Researcher: How does a nanobody grip a site where exposed hydrophobic side chains lie beside charged ones? It has to cover the first kind without leaving the second cut off from water and partners. That is the problem on the bacterial sulfur carrier protein ThiS.

The target sequence is: MKLVQVTVNGEARDVEEGSTVRALLESLGLGDTLVAVERNREIVPRAQHATATLSGGDRVEVVHFVGGG

The starting nanobody (VHH) is: QVQLVESGGGLVQPGGSLRLSCAASGFTIGSGGVHFIGWFRQAPGQGLEAVALIDNIGDTLYYADSVKGRFTISRDNSKNTLYLQMNSLRAEDTAVYYCAAWISDEEDPSVIDEYWGQGTLVTVSS

Modeller: All structures and effects here are model predictions, plausible but not verified by measurement. Numbering is sequential along each chain, not an antibody scheme.

The binder's Phe36, Phe40, Leu53, Trp102 and Ile112 together cover the target's Leu34, Ala36 and Phe65, while its Tyr98 and Trp116 meet target Ile43. Framework residues Gln42, Gln46 and Leu48 supply hydrogen bonds to target Glu38 and Arg41, and binder Glu114 reaches target Pro45 and Arg46. Each mutant is built on the current lead and compared with it.

Researcher: What does Y62N/W102L do?

Modeller: It is expected to reduce affinity. In the starting binder, Trp102 of CDR3 lies against target Leu34, Ala36 and Phe65, and Tyr62 of CDR2 just grazes Phe65. The mutant has no reliable pose. Leucine may cover too little of the patch, but the two mutations cannot be judged separately.

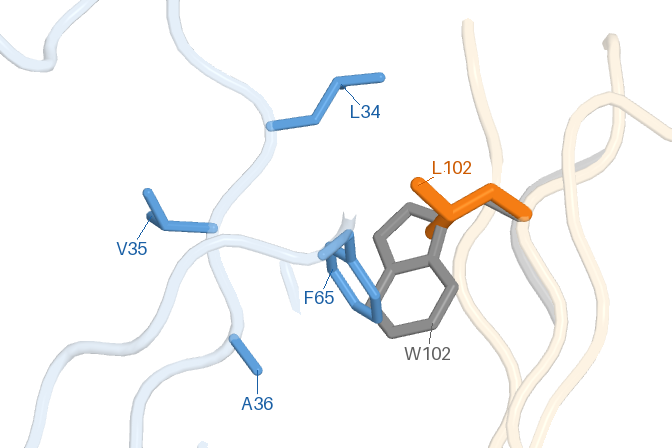
W102L beside target Leu34, Ala36 and Phe65, with the old side chain gray, the new one orange and target residues blue. Here and below, any dashes link polar atoms that lie close in one sampled model; some don't hold up in repeat predictions, and the text doesn't count them.

Researcher: And W102F alone?

Modeller: That is expected to reduce affinity sharply. Phenylalanine is aromatic but smaller than tryptophan, and the binder can no longer be placed with confidence. I infer that a ring alone is not enough to span those three target residues.

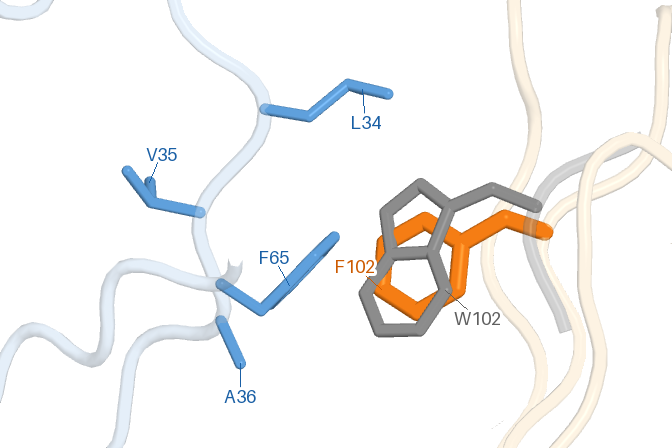
W102F with target Leu34, Val35, Ala36 and Phe65.

Researcher: What about E114L, also in CDR3?

Modeller: A large reduction in affinity is expected. Binder Glu114 rests on target Pro45 and Arg46 and hydrogen-bonds to the Arg46 backbone. A leucine side chain cannot make that bond, which may be why no dependable pose emerges.

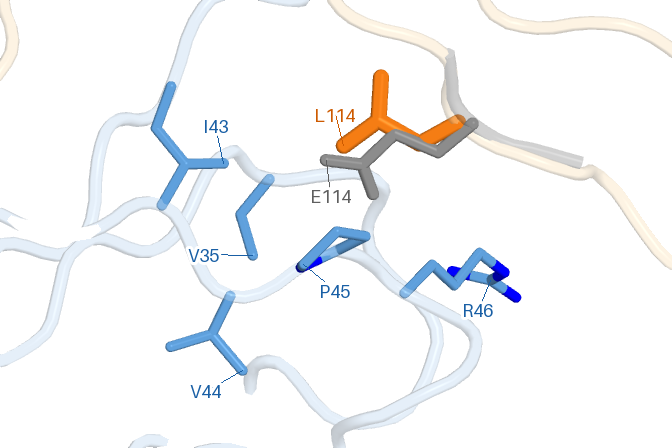
E114L, laid onto the earlier design's pose, near target Pro45 and Arg46.

Researcher: How does I112Y fare?

Modeller: It is expected to reduce affinity greatly. Ile112 in CDR3 makes a nonpolar contact with target Leu34. Tyrosine is longer and has a polar tip, so it may not fit, though the mutant's pose is too uncertain to tell.

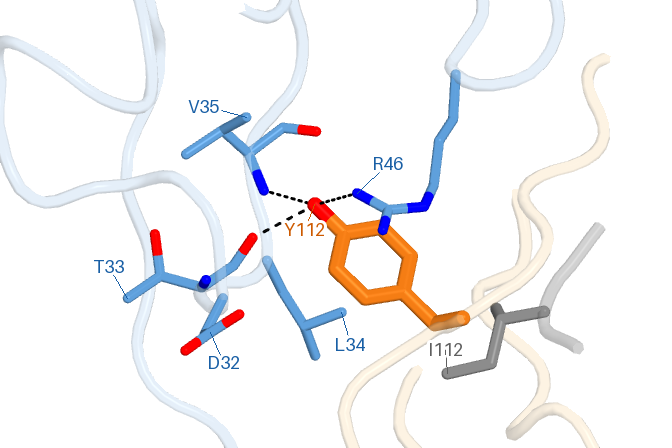
I112Y with target Asp32, Thr33, Leu34 and Arg46.

Researcher: Suppose we combine two tyrosines, F36Y/W102Y?

Modeller: The pair is expected to reduce affinity steeply. Phe36 in CDR1 shares target Leu34 and Phe65 with binder Trp102, and the mutant has no trustworthy pose. Burying hydroxyls against a nonpolar surface could be costly, but neither mutation can be singled out.

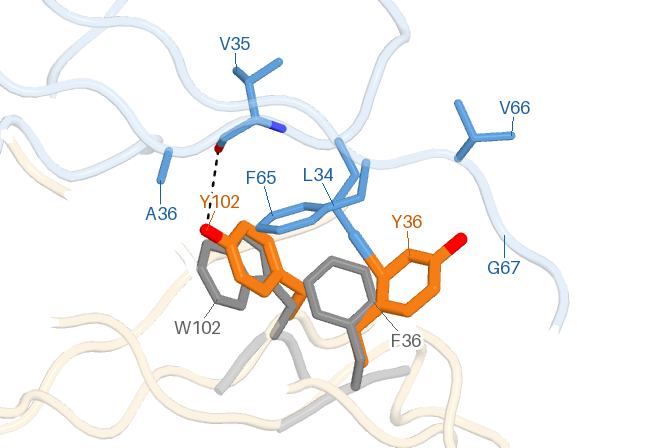
F36Y/W102Y with target Leu34, Ala36, Phe65 and Val66.

Researcher: What happens with E114V?

Modeller: Affinity is expected to be much reduced, and the binding geometry is unresolved. Valine is short, branched and nonpolar. Like leucine, it lacks the oxygens with which glutamate bonds to the backbone of target Arg46.

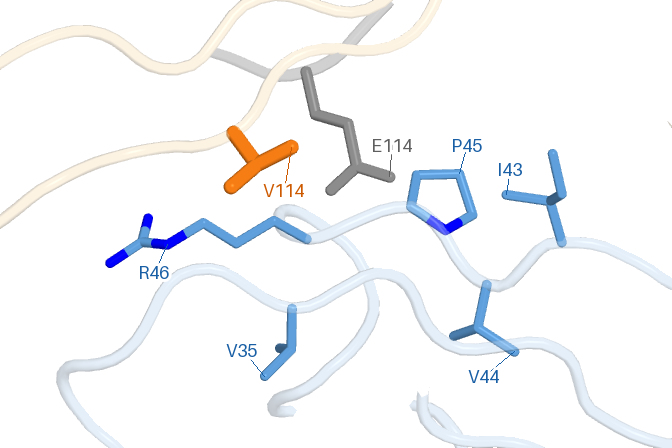
E114V near target Ile43, Pro45 and Arg46.

Researcher: And V111D?

Modeller: This mutation is expected to enhance affinity, and it is carried forward in the current lead. Neither valine nor aspartate at this CDR3 position holds a steady contact with the target, so the contacts don't explain the gain.

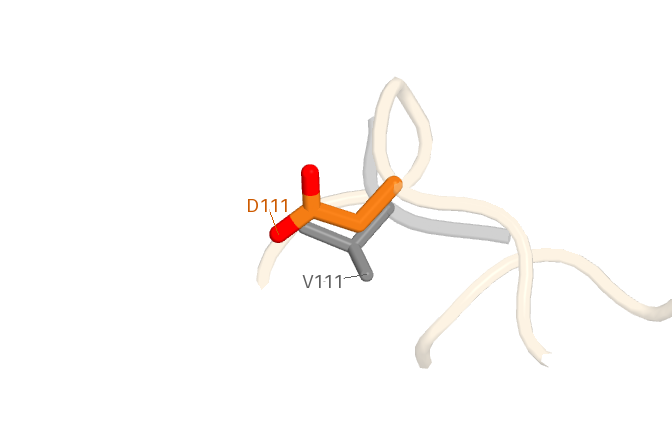
V111D, with no target residue close enough to be drawn.

Researcher: With Asp111 in the binder, what does E114W do?

Modeller: It is expected to reduce affinity severely, leaving no reliable pose. Tryptophan offers more surface for packing, but that apparently cannot replace a carboxylate bonded to the target's Arg46 backbone. Its bulk may also interfere.

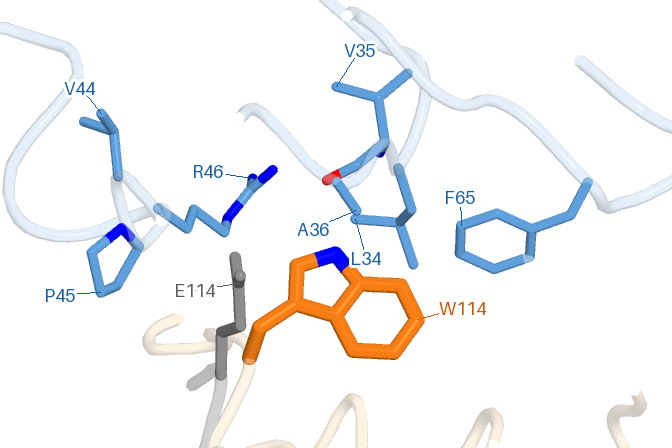
E114W, laid onto the earlier design's pose, with target Leu34, Pro45, Arg46 and Phe65.

Researcher: What about Y62I/E114D?

Modeller: Together they are expected to enhance affinity, and both join V111D in the current lead. Binder Ile62 packs against target Phe65, which tyrosine only brushed. Binder Asp114, one carbon shorter than glutamate, keeps the Pro45 contact and the bond to the Arg46 backbone, but stops packing against Arg46.

Meanwhile, binder Asp111 and Asp113 gain salt bridges to that arginine, and binder Gln42 loses a hydrogen bond to the target's Arg41 backbone. The shorter acid may let the loop gather around Arg46, but neither mutation appears alone, so the credit belongs to the pair.

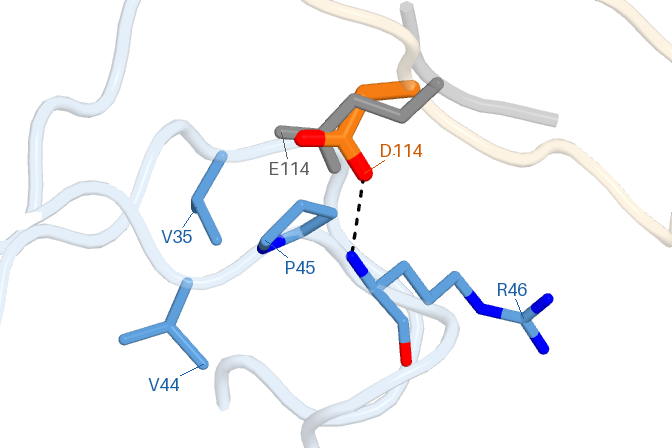
E114D with target Val35, Val44, Pro45 and Arg46.

Researcher: How does W102R compare with that lead?

Modeller: It is expected to reduce affinity by a wide margin, and no confident placement is found. Arginine would bring a charge to where tryptophan covers target Leu34, Ala36 and Phe65, none of whose side chains can neutralize it.

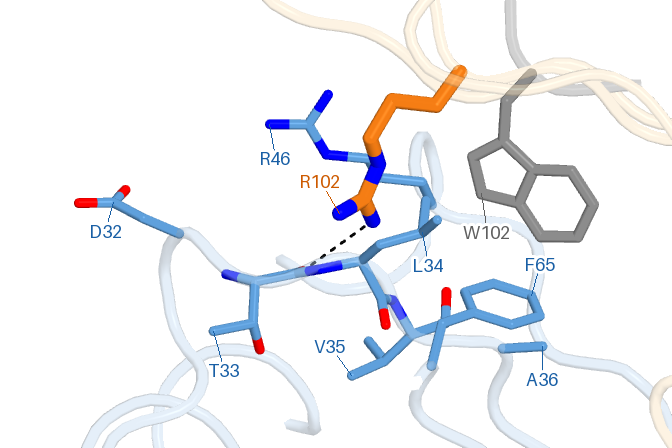
W102R with target Leu34, Ala36, Arg46 and Phe65.

Researcher: And W102K?

Modeller: Here too, affinity is expected to be greatly reduced, with the pose uncertain. Lysine's thin, flexible chain and charged tip are probably a poor substitute for a flat ring on that hydrophobic patch.

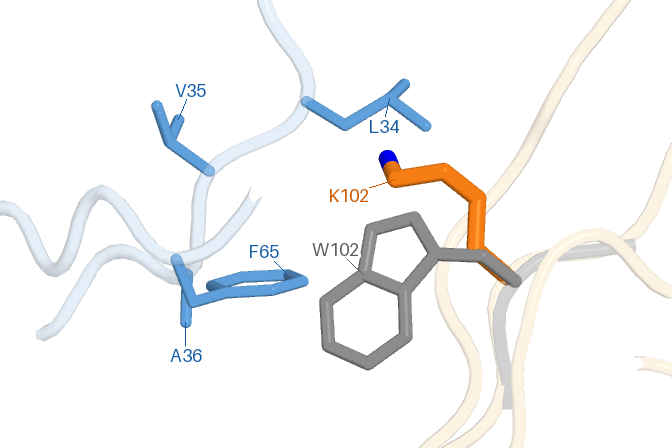
W102K, laid onto the earlier design's pose, beside target Leu34, Ala36 and Phe65.

Researcher: What does W102Y do by itself?

Modeller: It is expected to reduce affinity. Binder Tyr102 touches target Val35 and hydrogen-bonds to its backbone, but gives up tryptophan's contacts with Leu34, Ala36 and Phe65. The new bond seems not to repay the lost coverage. The setback is milder than for F36Y/W102Y, though that pair sits on a different background.

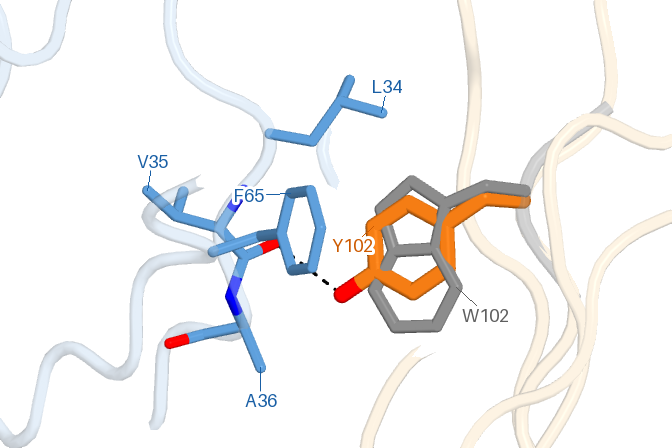
W102Y with target Leu34, Val35, Ala36 and Phe65.

Researcher: What about D113L in CDR3?

Modeller: Affinity is expected to stay about the same, and the current lead keeps Asp113. Leucine trades the salt bridge with target Arg46 for packing against that same residue, while binder Gln42 loses its packing with target Arg41. Arginine has a hydrocarbon stem as well as a charge, so one contact may compensate for the other.

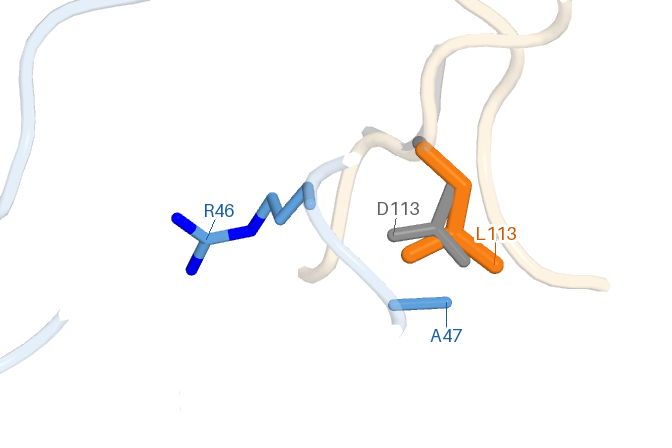
D113L beside target Arg46 and Ala47.

Researcher: And G58R in CDR2?

Modeller: It is expected to enhance affinity, so the current lead takes it on. Glycine has no steady target contact, and Arg58 only skims target Val66. Elsewhere, the backbone of binder Ala43 gains a hydrogen bond to target Arg41. A small shift in seating might contribute, since the direct contact explains little.

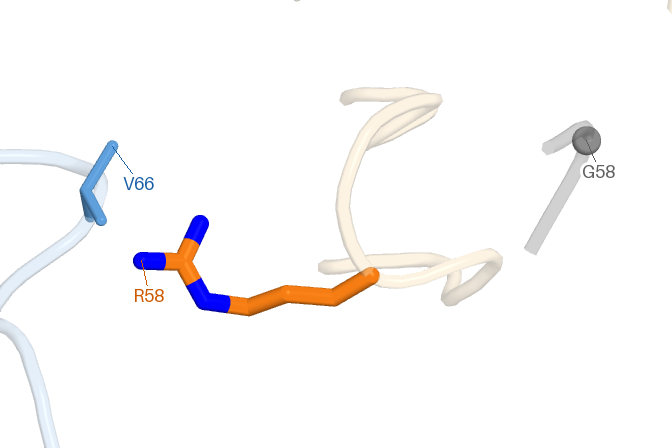
G58R near target Val66, with the old binder laid onto the new pose.

Researcher: How does D114L fare?

Modeller: A heavy reduction in affinity is expected, with no dependable pose. Binder Asp114 touches target Pro45 and bonds to the Arg46 backbone. As with the nonpolar replacements for glutamate, losing the hydrogen-bond acceptor is the likely cause.

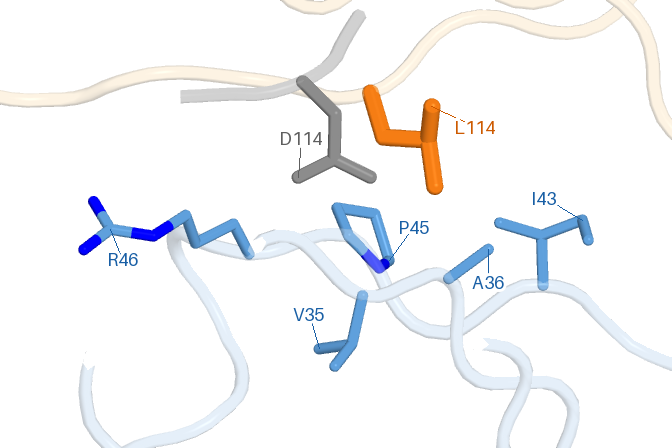
D114L with target Ile43, Pro45 and Arg46.

Researcher: What does W102M do?

Modeller: It is expected to reduce affinity substantially. Methionine still reaches target Leu34 and Phe65, but exchanges Ala36 for Arg46. New packing appears between binder Leu48, Asp114 and Trp116 and target Ile43, Arg46 and Phe65, respectively.

However, the binder loses Leu48's backbone bond to target Glu38, Tyr98's contact with target Ile43 and Asp111's salt bridge to target Arg46. This suggests that the rigid tryptophan helps position the whole interface.

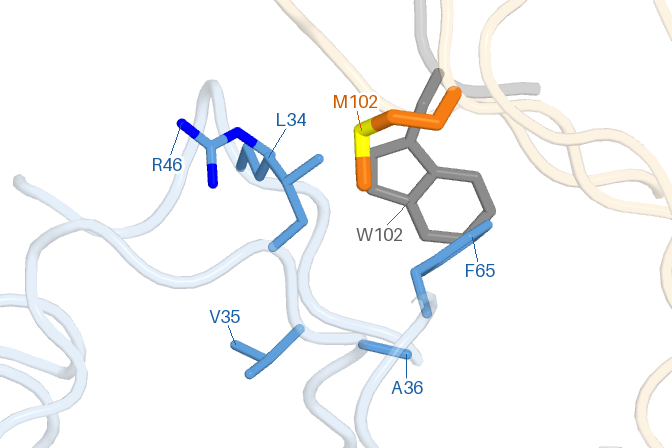
W102M with target Leu34, Ala36, Arg46 and Phe65.

Researcher: And D113V?

Modeller: That is expected to reduce affinity. The salt bridge to target Arg46 goes, and valine makes no steady contact in its place. Since leucine is tolerated here, valine may simply be too short to reach the arginine.

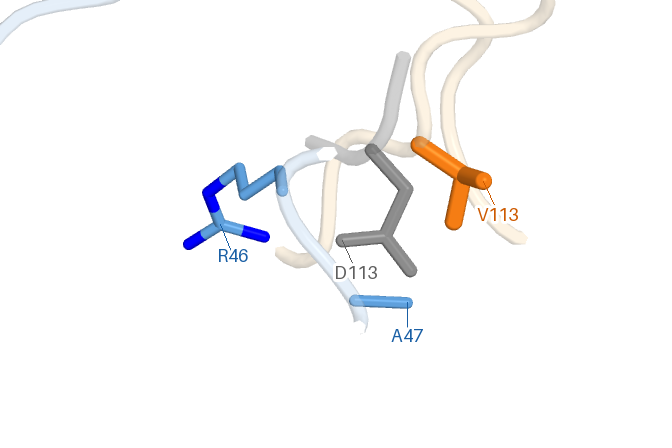
D113V beside target Arg46 and Ala47.

Researcher: Which design comes out best overall?

Modeller: The one carrying G58R/Y62I/V111D/E114D. These mutations together are expected to enhance affinity greatly over the start, and the interface is predicted with confidence.

Its sequence is: QVQLVESGGGLVQPGGSLRLSCAASGFTIGSGGVHFIGWFRQAPGQGLEAVALIDNIRDTLIYADSVKGRFTISRDNSKNTLYLQMNSLRAEDTAVYYCAAWISDEEDPSDIDDYWGQGTLVTVSS

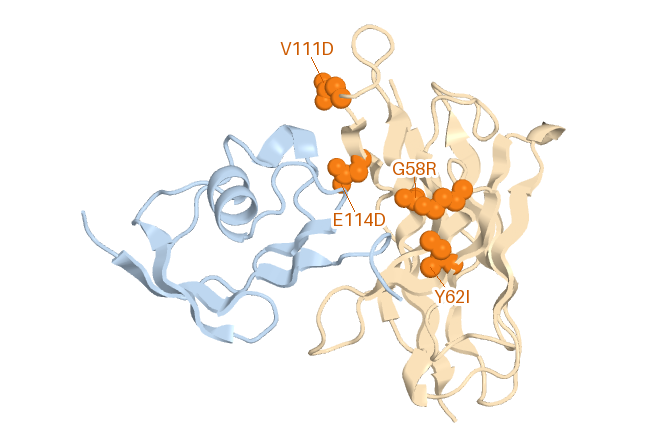
The final complex, with the target pale blue, the binder pale orange and side chains that differ from the start as orange spheres.

Researcher: So what does this target want from a binder?

Modeller: The predictions favor broad hydrophobic cover over target Leu34, Ala36 and Phe65. Binder Trp102 spans all three, supported by Phe36, Phe40, Leu53 and Ile112. Alongside, binder Tyr98 and Trp116 cover target Ile43, and the framework hydrogen-bonds to target Glu38 and Arg41, though no mutant changes those framework residues.

Around target Arg46, they favor an acidic CDR3: a carboxylate at binder position 114 for the backbone bond, with Asp111 and Asp113 forming salt bridges. Leucine serves about equally at 113. Arg58 and Ile62 belong to the favored binder too, although neither is among its main final contacts.

The predictions argue against replacing binder Trp102, even with another aromatic, against nonpolar side chains at 114, and against tyrosine at 112 or valine at 113.